# Reshaping an antibody against tyrosyl-tRNA synthase

The starting design is an antibody Fv whose loops rest against a largely helical patch of tyrosyl-tRNA synthase from Mycobacteriales. All structures and binding outcomes here are computed, not measured.

The target, possibly a single domain of the enzyme: MRETTVAELKPGSPDGIVDLLVASGLSASKGAARRTIHEGGVSVNNIRVDNEEWVPQSSDFLHGRWLVLRRGKRSIAGVERIG

The starting design: VH: QVQLQESGAELVRPGASVKLSCKASGYTSTSYFMNWVKQRPGQGLEWIGNIYVKNGRTNYNQKFKDKATLTVDKSSNTAYIQLSSPTSEDSAVYYCTREDDDLNYWGQGTTLTVSA VL: DIQLTQSPALMSASPGEKVTMTCSASSSVFDIYWYQQKPRSSPKPWIYLTSNLVSGVPARFSGSGSGTSYSLTISSMEAEDAATYYCQQQTTFPLTFGGGTKLELK

Here is the predicted structure of the unmutated complex.
């Protein structure tokens, strides 16, 4: 079973991968998010992210609008670009 | 330095809905969770849930899903917990906390007493 | 849900004694956070990410552990260390606390 959650990426200071994992509910805390990244369990658009300081760029958004976050095998969330 | 100021003590009758507040000051970011924690007299700590201030997304402990409603006013950096249909089991101190790996700030706690 | 079991529930120590208390998790967690609480006060963050002392915490405190077994140690008991200590996991929802270890001055 795949769990899907939508989180918004809003204007202002850009959210990094840790912020997105927490805001989407895929990680229970920023510490858990960082640990999962370090252990290789995080991908964006099916590409592994191993840098906890990673920040999405405009070119990362699918159809100019979406990121697909994955934590492990079963946890997935969509992030919608709003600006 | 971050400070969390909680609303004052409350005495309510059973069934009278109550809303407690937690105002954060001393920082400019909204990219954080505000957590709520319950402590009954002489007992341990229970996590109620949290809310991501920037987008209002909530996570609830299933135990409290039908009891607590978390909201936030990000323009004033104030988080709220509303307790529905309070009973004597809800008499406790309620803490707000800003949960972050490196930033663990706790409010002073709000004592809620639900009268018999 | 991950249950955290703290042992002992109650202990006492004389000034200068080494104190060790434990936090056992029902399944593996990434890290444990520790809090100190004195009567009529909110819990204070004490140790984060298992072994890092919060700014202002005396160096006589240390934390260690991994997987399901964690501990907080005071190398030499001081009177002001008498308090209740709680452990917490932030690995998975719901976030959970241990039941506490009350440390008293003997």
């Amino acid at each position: 079973m795949r769990e899907t959650t939508v989180a918004e990426l809003k204007p202002g200071s850009p959210d990094g991968i840790v912020d997105l994992l927490v805001a989407s509910g895929l990680s229970a805390s920023k510490g858990a998010a960082r640990r999962t990244i370090h252990e290789g369990g995080v991908s964006v658009n099916n590409i592994r992210v191993d840098n906890e300081e990673w920040v999405p760029q405009s070119s990362d958004f699918l159809h100019g609008r979406w990121l697909v976050l994955r934590r492990g095998k079963r946890s997935i969330a969509g992030v919608e670009r709003i600006g | 330095q971050v400070q969390l100021q909680e609303s004052g003590a409350e005495l309510v009758r059973p069934g009278a809905s109550v809303k407690l507040s937690c105002k954060a000051s001393g920082y400019t970011s909204t990219s954080y969770f505000m957590n709520w924690v319950k402590q009954r007299p002489g007992q341990g700590l229970e996590w109620i849930g949290n809310i991501y201030v920037k987008n209002g997304r909530t996570n609830y402990n299933q135990k409290f899903k039908d009891k607590a409603t978390l909201t936030v006013d990000k323009s004033s950096n104030t988080a709220y917990i509303q307790l529905s249909s309070p009973t004597s089991e809800d008499s406790a101190v309620y803490y707000c906390t800003r949960e972050d790996d490196d930033l663990n700030y706790w409010g002073q706690g709000t004592t809620l007493t639900v009268s018999a | 849900d991950i249950q955290l079991t703290q042992s002992p529930a109650l202990m006492s120590a004389s000034p200068g004694e080494k104190v060790t208390m434990t936090c056992s998790a029902s399944s593996s967690v990434f890290d444990i956070y520790w809090y100190q609480q004195k009567p009529r006060s909110s819990p204070k963050p004490w140790i984060y990410l298992t072994s890092n002392l919060v700014s202002g915490v005396p160096a006589r405190f240390s934390g260690s552990g991994s997987g399901t077994s964690y501990s907080l140690t005071i190398s030499s008991m001081e009177a002001e260390d008498a308090a209740t200590y709680y452990c917490q996991q932030q690995t998975t929802f719901p976030l959970t606390f241990g039941g506490g270890t009350k440390l008293e001055l003997k």

Numbering is sequential along each chain. Antibody residues carry HC (heavy chain) or LC (light chain), and unprefixed residues belong to the target.

HC F33 and HC Y52 cover V22, with the tyrosine also reaching A23. LC F93 sits against A28, and LC F30 lies along A32 and R35. Salt bridges join HC K54 to D15, HC D101 to R34 and LC D31 to R35. Each new design is built on the best so far, called the baseline, and compared with it.

## HC S to V at position 31 and D to N at position 101

This design underperforms the start in silico. HC S31 hydrogen-bonds to D15 and makes a backbone hydrogen bond with K30, whereas valine, lacking a hydroxyl, leans on D19. Neutral HC N101 gives up the salt bridge to R34. Either polar loss could outweigh the added packing.

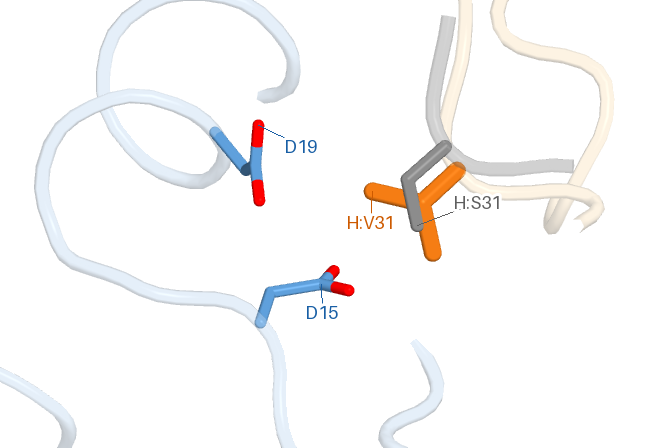
HC S to V at position 31 with D15 and D19, showing the old side chain in gray, the new in orange and target residues in blue. Dashes in these pictures mark polar contacts in a single prediction; the text follows the consensus of the predictions, so the two can differ.

## LC F to M at position 93 and L to Y at position 95

These substitutions are predicted to diminish binding sharply. In the baseline, LC F93 rests on A28 and LC L95 grazes it. The variant cannot be placed reliably, so lost ring packing or crowding by tyrosine is only conjecture.

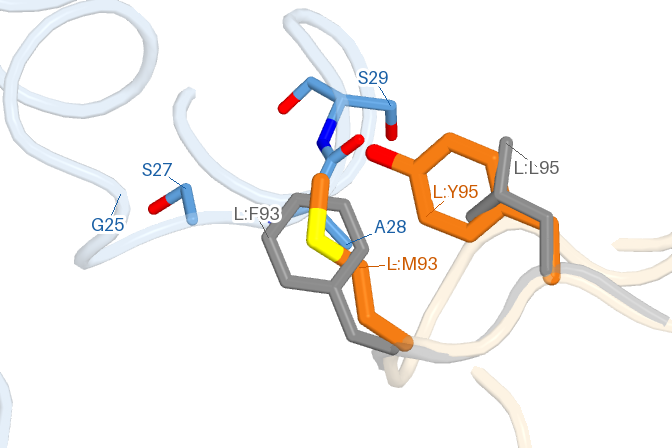
LC F to M at position 93 and L to Y at position 95, overlaid on the earlier pose near G25, S27, A28 and S29.

## LC Q to W at position 90 and F to L at position 93

The pair underperforms badly in silico. It alters both LC Q90, which makes a backbone hydrogen bond with S29, and the ring against A28. Tryptophan may be too bulky beside this target loop, but no dependable structure emerges to check that.

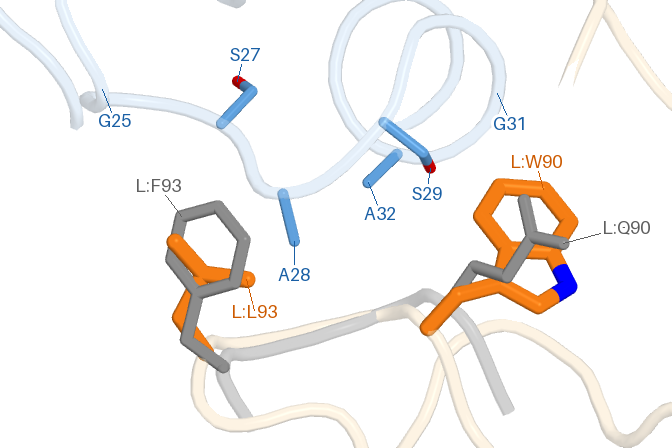
LC Q to W at position 90 and F to L at position 93, with target residues including A28 and S29.

## HC N to T at position 59 and LC F to H at position 30

Predicted binding diminishes steeply. HC N59 has no lasting target contact, while LC F30 covers A32 and R35. That makes the smaller, more polar histidine the likelier culprit, although the variant's placement is uncertain.

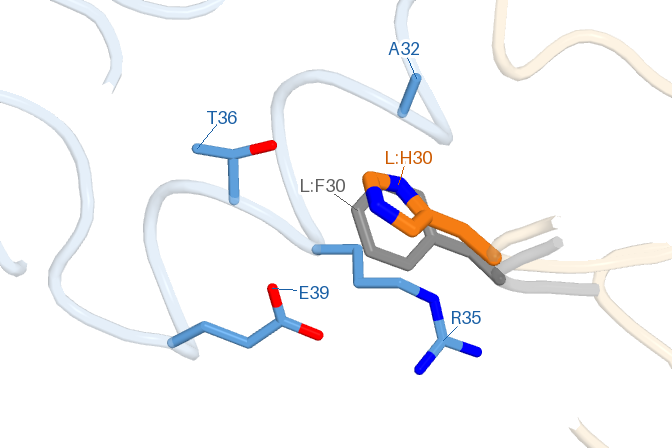
LC F to H at position 30, with A32, R35, T36 and E39.

## LC T to D at position 91 and F to R at position 93

In silico, this design underperforms by a wide margin. LC T91 brushes A28 and A32, and LC F93 covers A28. Charged replacements plausibly suit those alanine methyl groups poorly, but there is no trustworthy pose to inspect.

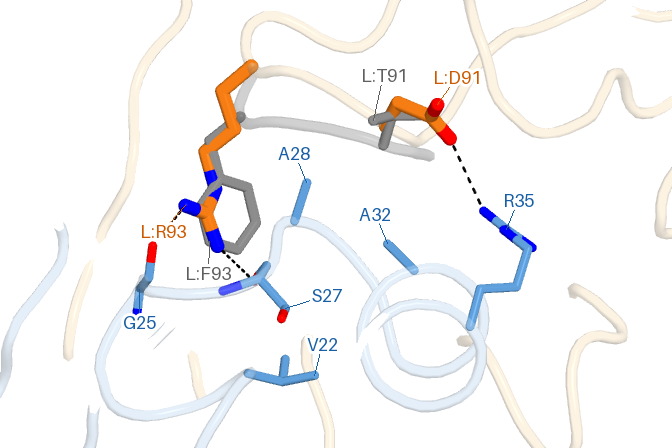
LC T to D at position 91 and F to R at position 93, with target residues including A28, A32 and R35.

## LC Q to K at position 90 and T to E at position 92

Together these are predicted to boost binding. LC K90 keeps the backbone hydrogen bond with S29 and adds packing against it, perhaps through lysine's long, flexible stem. LC E92, like the threonine before it, only skims A28. Their effects cannot be separated, and both enter the new baseline.

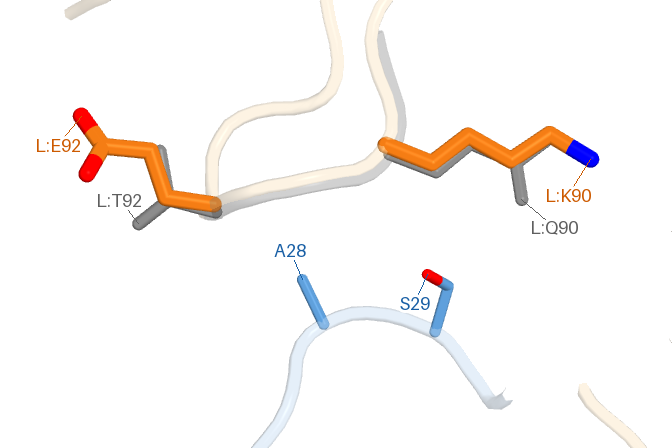
LC Q to K at position 90 and T to E at position 92, beside A28 and S29.

## HC Y to R at position 52 and LC Y to T at position 33

This combination greatly underperforms the new baseline in silico. HC R52 forms salt bridges with D15 and D19 but abandons tyrosine's packing on V22 and A23. At LC position 33, a faint touch on G31 disappears. Exposed salt bridges may be poor compensation for uncovering a hydrophobic patch.

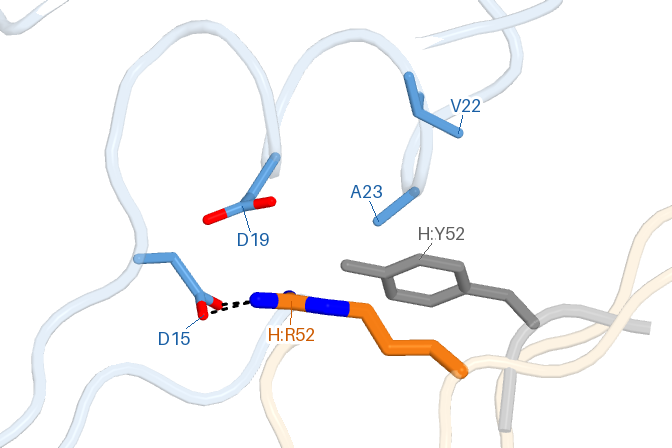
HC Y to R at position 52, with D15, D19, V22 and A23.

## LC K to Y at position 90 and T to D at position 91

Binding is predicted to diminish markedly. LC Y90 preserves the S29 contacts and LC D91 still brushes A28 and A32, so local contacts explain little. The heavy chain gains interactions, but LC F30 loses its backbone hydrogen bond with R35. That loss, or a carboxylate beside two alanines, might be responsible.

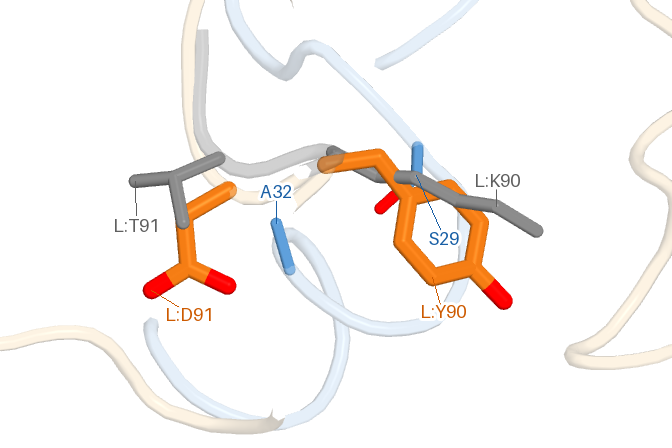
LC K to Y at position 90 and T to D at position 91, beside S29 and A32.

## HC R to S at position 57 and LC F to P at position 93

The design underperforms heavily in silico. HC R57 stretches across S24 and G25, whereas short serine scarcely reaches A23. LC P93 still meets A28. Despite new heavy-chain contacts with A28 and S29, the losses include the baseline's salt bridge from HC D102 to R34, suggesting a wider shift in fit.

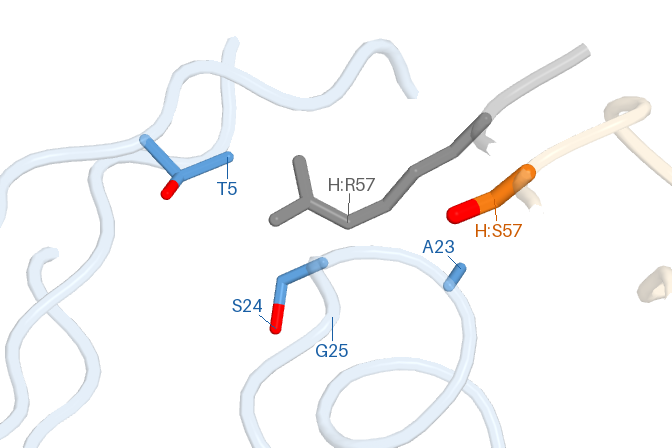
HC R to S at position 57, with T5, A23, S24 and G25.

## LC F to D at position 30 and F to L at position 93

These changes are predicted to diminish binding severely. LC D30 loses the ring's hold on A32 and R35 without pairing with that arginine. LC L93 retains A28 and adds G25. Lost packing at LC position 30 seems the likelier cause, though contacts with S24, S29 and R34 also slip.

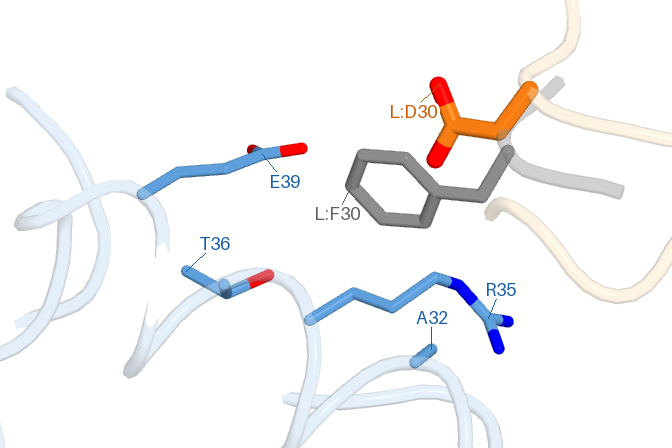
LC F to D at position 30, with A32, R35, T36 and E39.

## HC Y to V at position 52 and R to I at position 57

The baseline outperforms this design in silico. HC V52 keeps A23 but loses V22, and HC I57 leaves S24 and G25 for glancing contact with T5 and A23. The bridge from HC D102 to R34 also goes. Hydrophobicity apparently cannot make up for shorter reach.

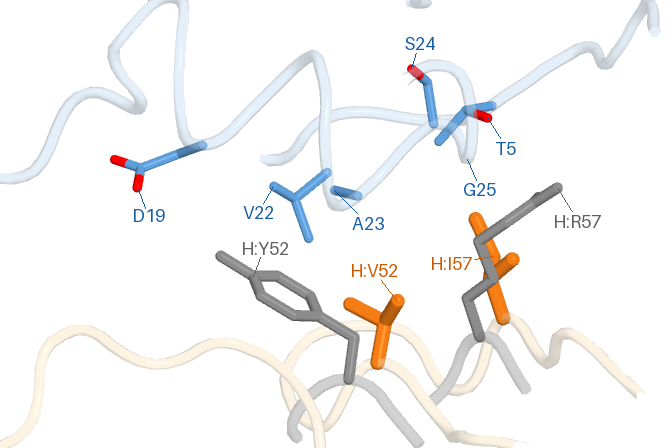
HC Y to V at position 52 and R to I at position 57, with target residues including V22 through G25.

## HC Y to N at position 32 and LC F to L at position 30

Predicted binding is essentially unchanged, and the baseline stays. LC L30 reproduces phenylalanine's packing on A32 and R35 and its backbone hydrogen bond, suggesting that nonpolar bulk matters more here than aromaticity. HC position 32, previously without steady contact, now just brushes K30.

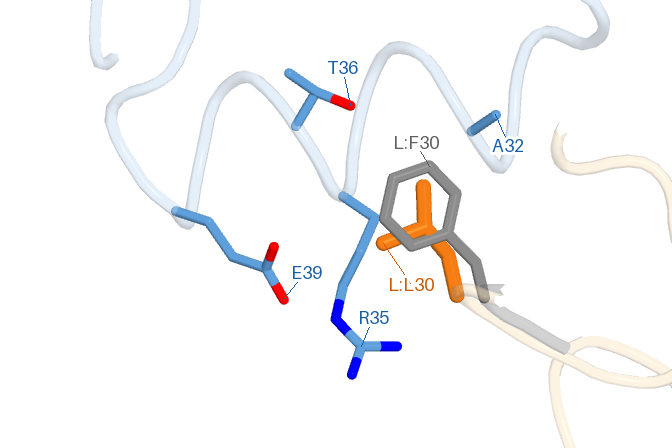
LC F to L at position 30, with A32, R35, T36 and E39.

## HC Y to W at position 52 and K to H at position 54

This pair is predicted to diminish binding. Although larger than tyrosine, HC W52 holds A23 and loses V22. HC H54, likely mostly uncharged, rests against K10 instead of forming lysine's salt bridge with D15. Either loss could matter.

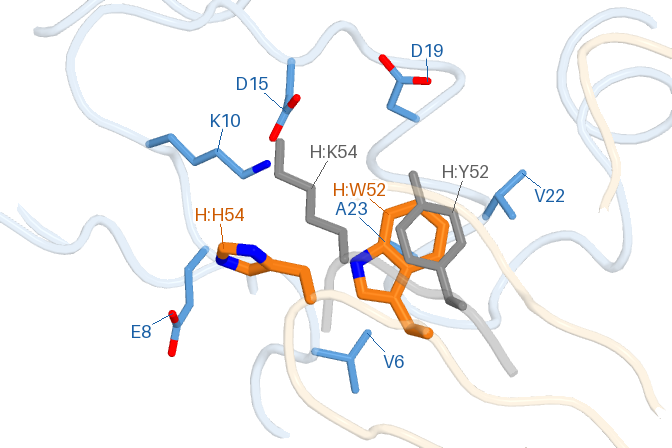
HC Y to W at position 52 and K to H at position 54, with target residues including K10, D15, V22 and A23.

## HC G to D at position 56 and N to D at position 104

This design outperforms the baseline in silico, and both substitutions are kept. Neither position steadily touches the target before or after, so direct contacts do not explain the gain. The aspartates might alter loop shape or long-range attraction to the target's basic residues.

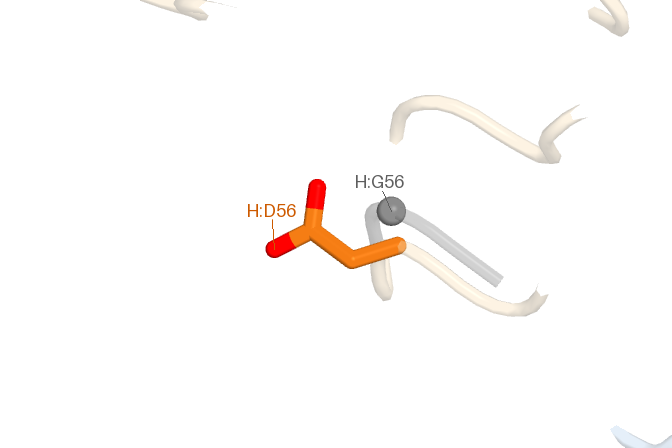
HC G to D at position 56, with no target residue near enough to draw.

## LC F to Y at position 30 and F to L at position 93

Against the updated baseline, this design underperforms in silico. LC Y30 keeps packing on A32 and R35 and hydrogen-bonds to T36 and E39, but loses the backbone bond with R35. LC L93 still meets A28, while HC D102 releases the backbone of G31. The new hydrogen bonds may come at the expense of better-placed ones.

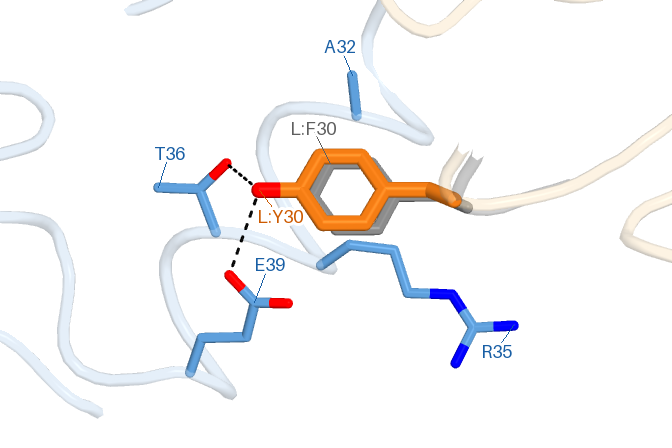
LC F to Y at position 30, with A32, R35, T36 and E39.

## The final design

The best design combines LC Q to K at position 90 and T to E at position 92 with HC G to D at position 56 and N to D at position 104. It far outperforms the start in silico, with a confidently modelled interface.

Its sequence: VH: QVQLQESGAELVRPGASVKLSCKASGYTSTSYFMNWVKQRPGQGLEWIGNIYVKNDRTNYNQKFKDKATLTVDKSSNTAYIQLSSPTSEDSAVYYCTREDDDLDYWGQGTTLTVSA VL: DIQLTQSPALMSASPGEKVTMTCSASSSVFDIYWYQQKPRSSPKPWIYLTSNLVSGVPARFSGSGSGTSYSLTISSMEAEDAATYYCQQKTEFPLTFGGGTKLELK

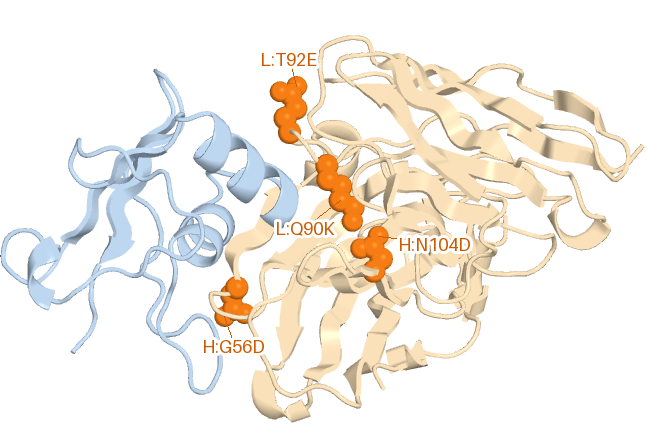
The whole final complex, with the target pale blue, the binder pale orange and side chains that differ from the start as orange spheres.

## What this target wants

The predictions favor nonpolar cover over small target side chains: HC F33 and HC Y52 at the V22 and A23 patch, LC F93 on A28, and LC F30 across A32 and R35, where leucine also appears acceptable. Long, flexible side chains seem to suit LC K90 against S29 and HC R57 across S24 and G25.

Around this packing, they favor matched charges. HC K54 and HC R57 pair with D15 and E3, while HC D100, HC D101 and LC D31 meet K30, R34 and R35, respectively.

Since every substitution comes with a partner, warnings about single positions remain inferences. The predictions disfavor shortening HC positions 52 and 57, neutralizing HC K54 or HC D101, and putting aspartate at LC positions 30 or 91. Every design replacing LC F93 also underperforms in silico. Overall, they favor preserving established packing and backbone hydrogen bonds over trading them for new polar contacts.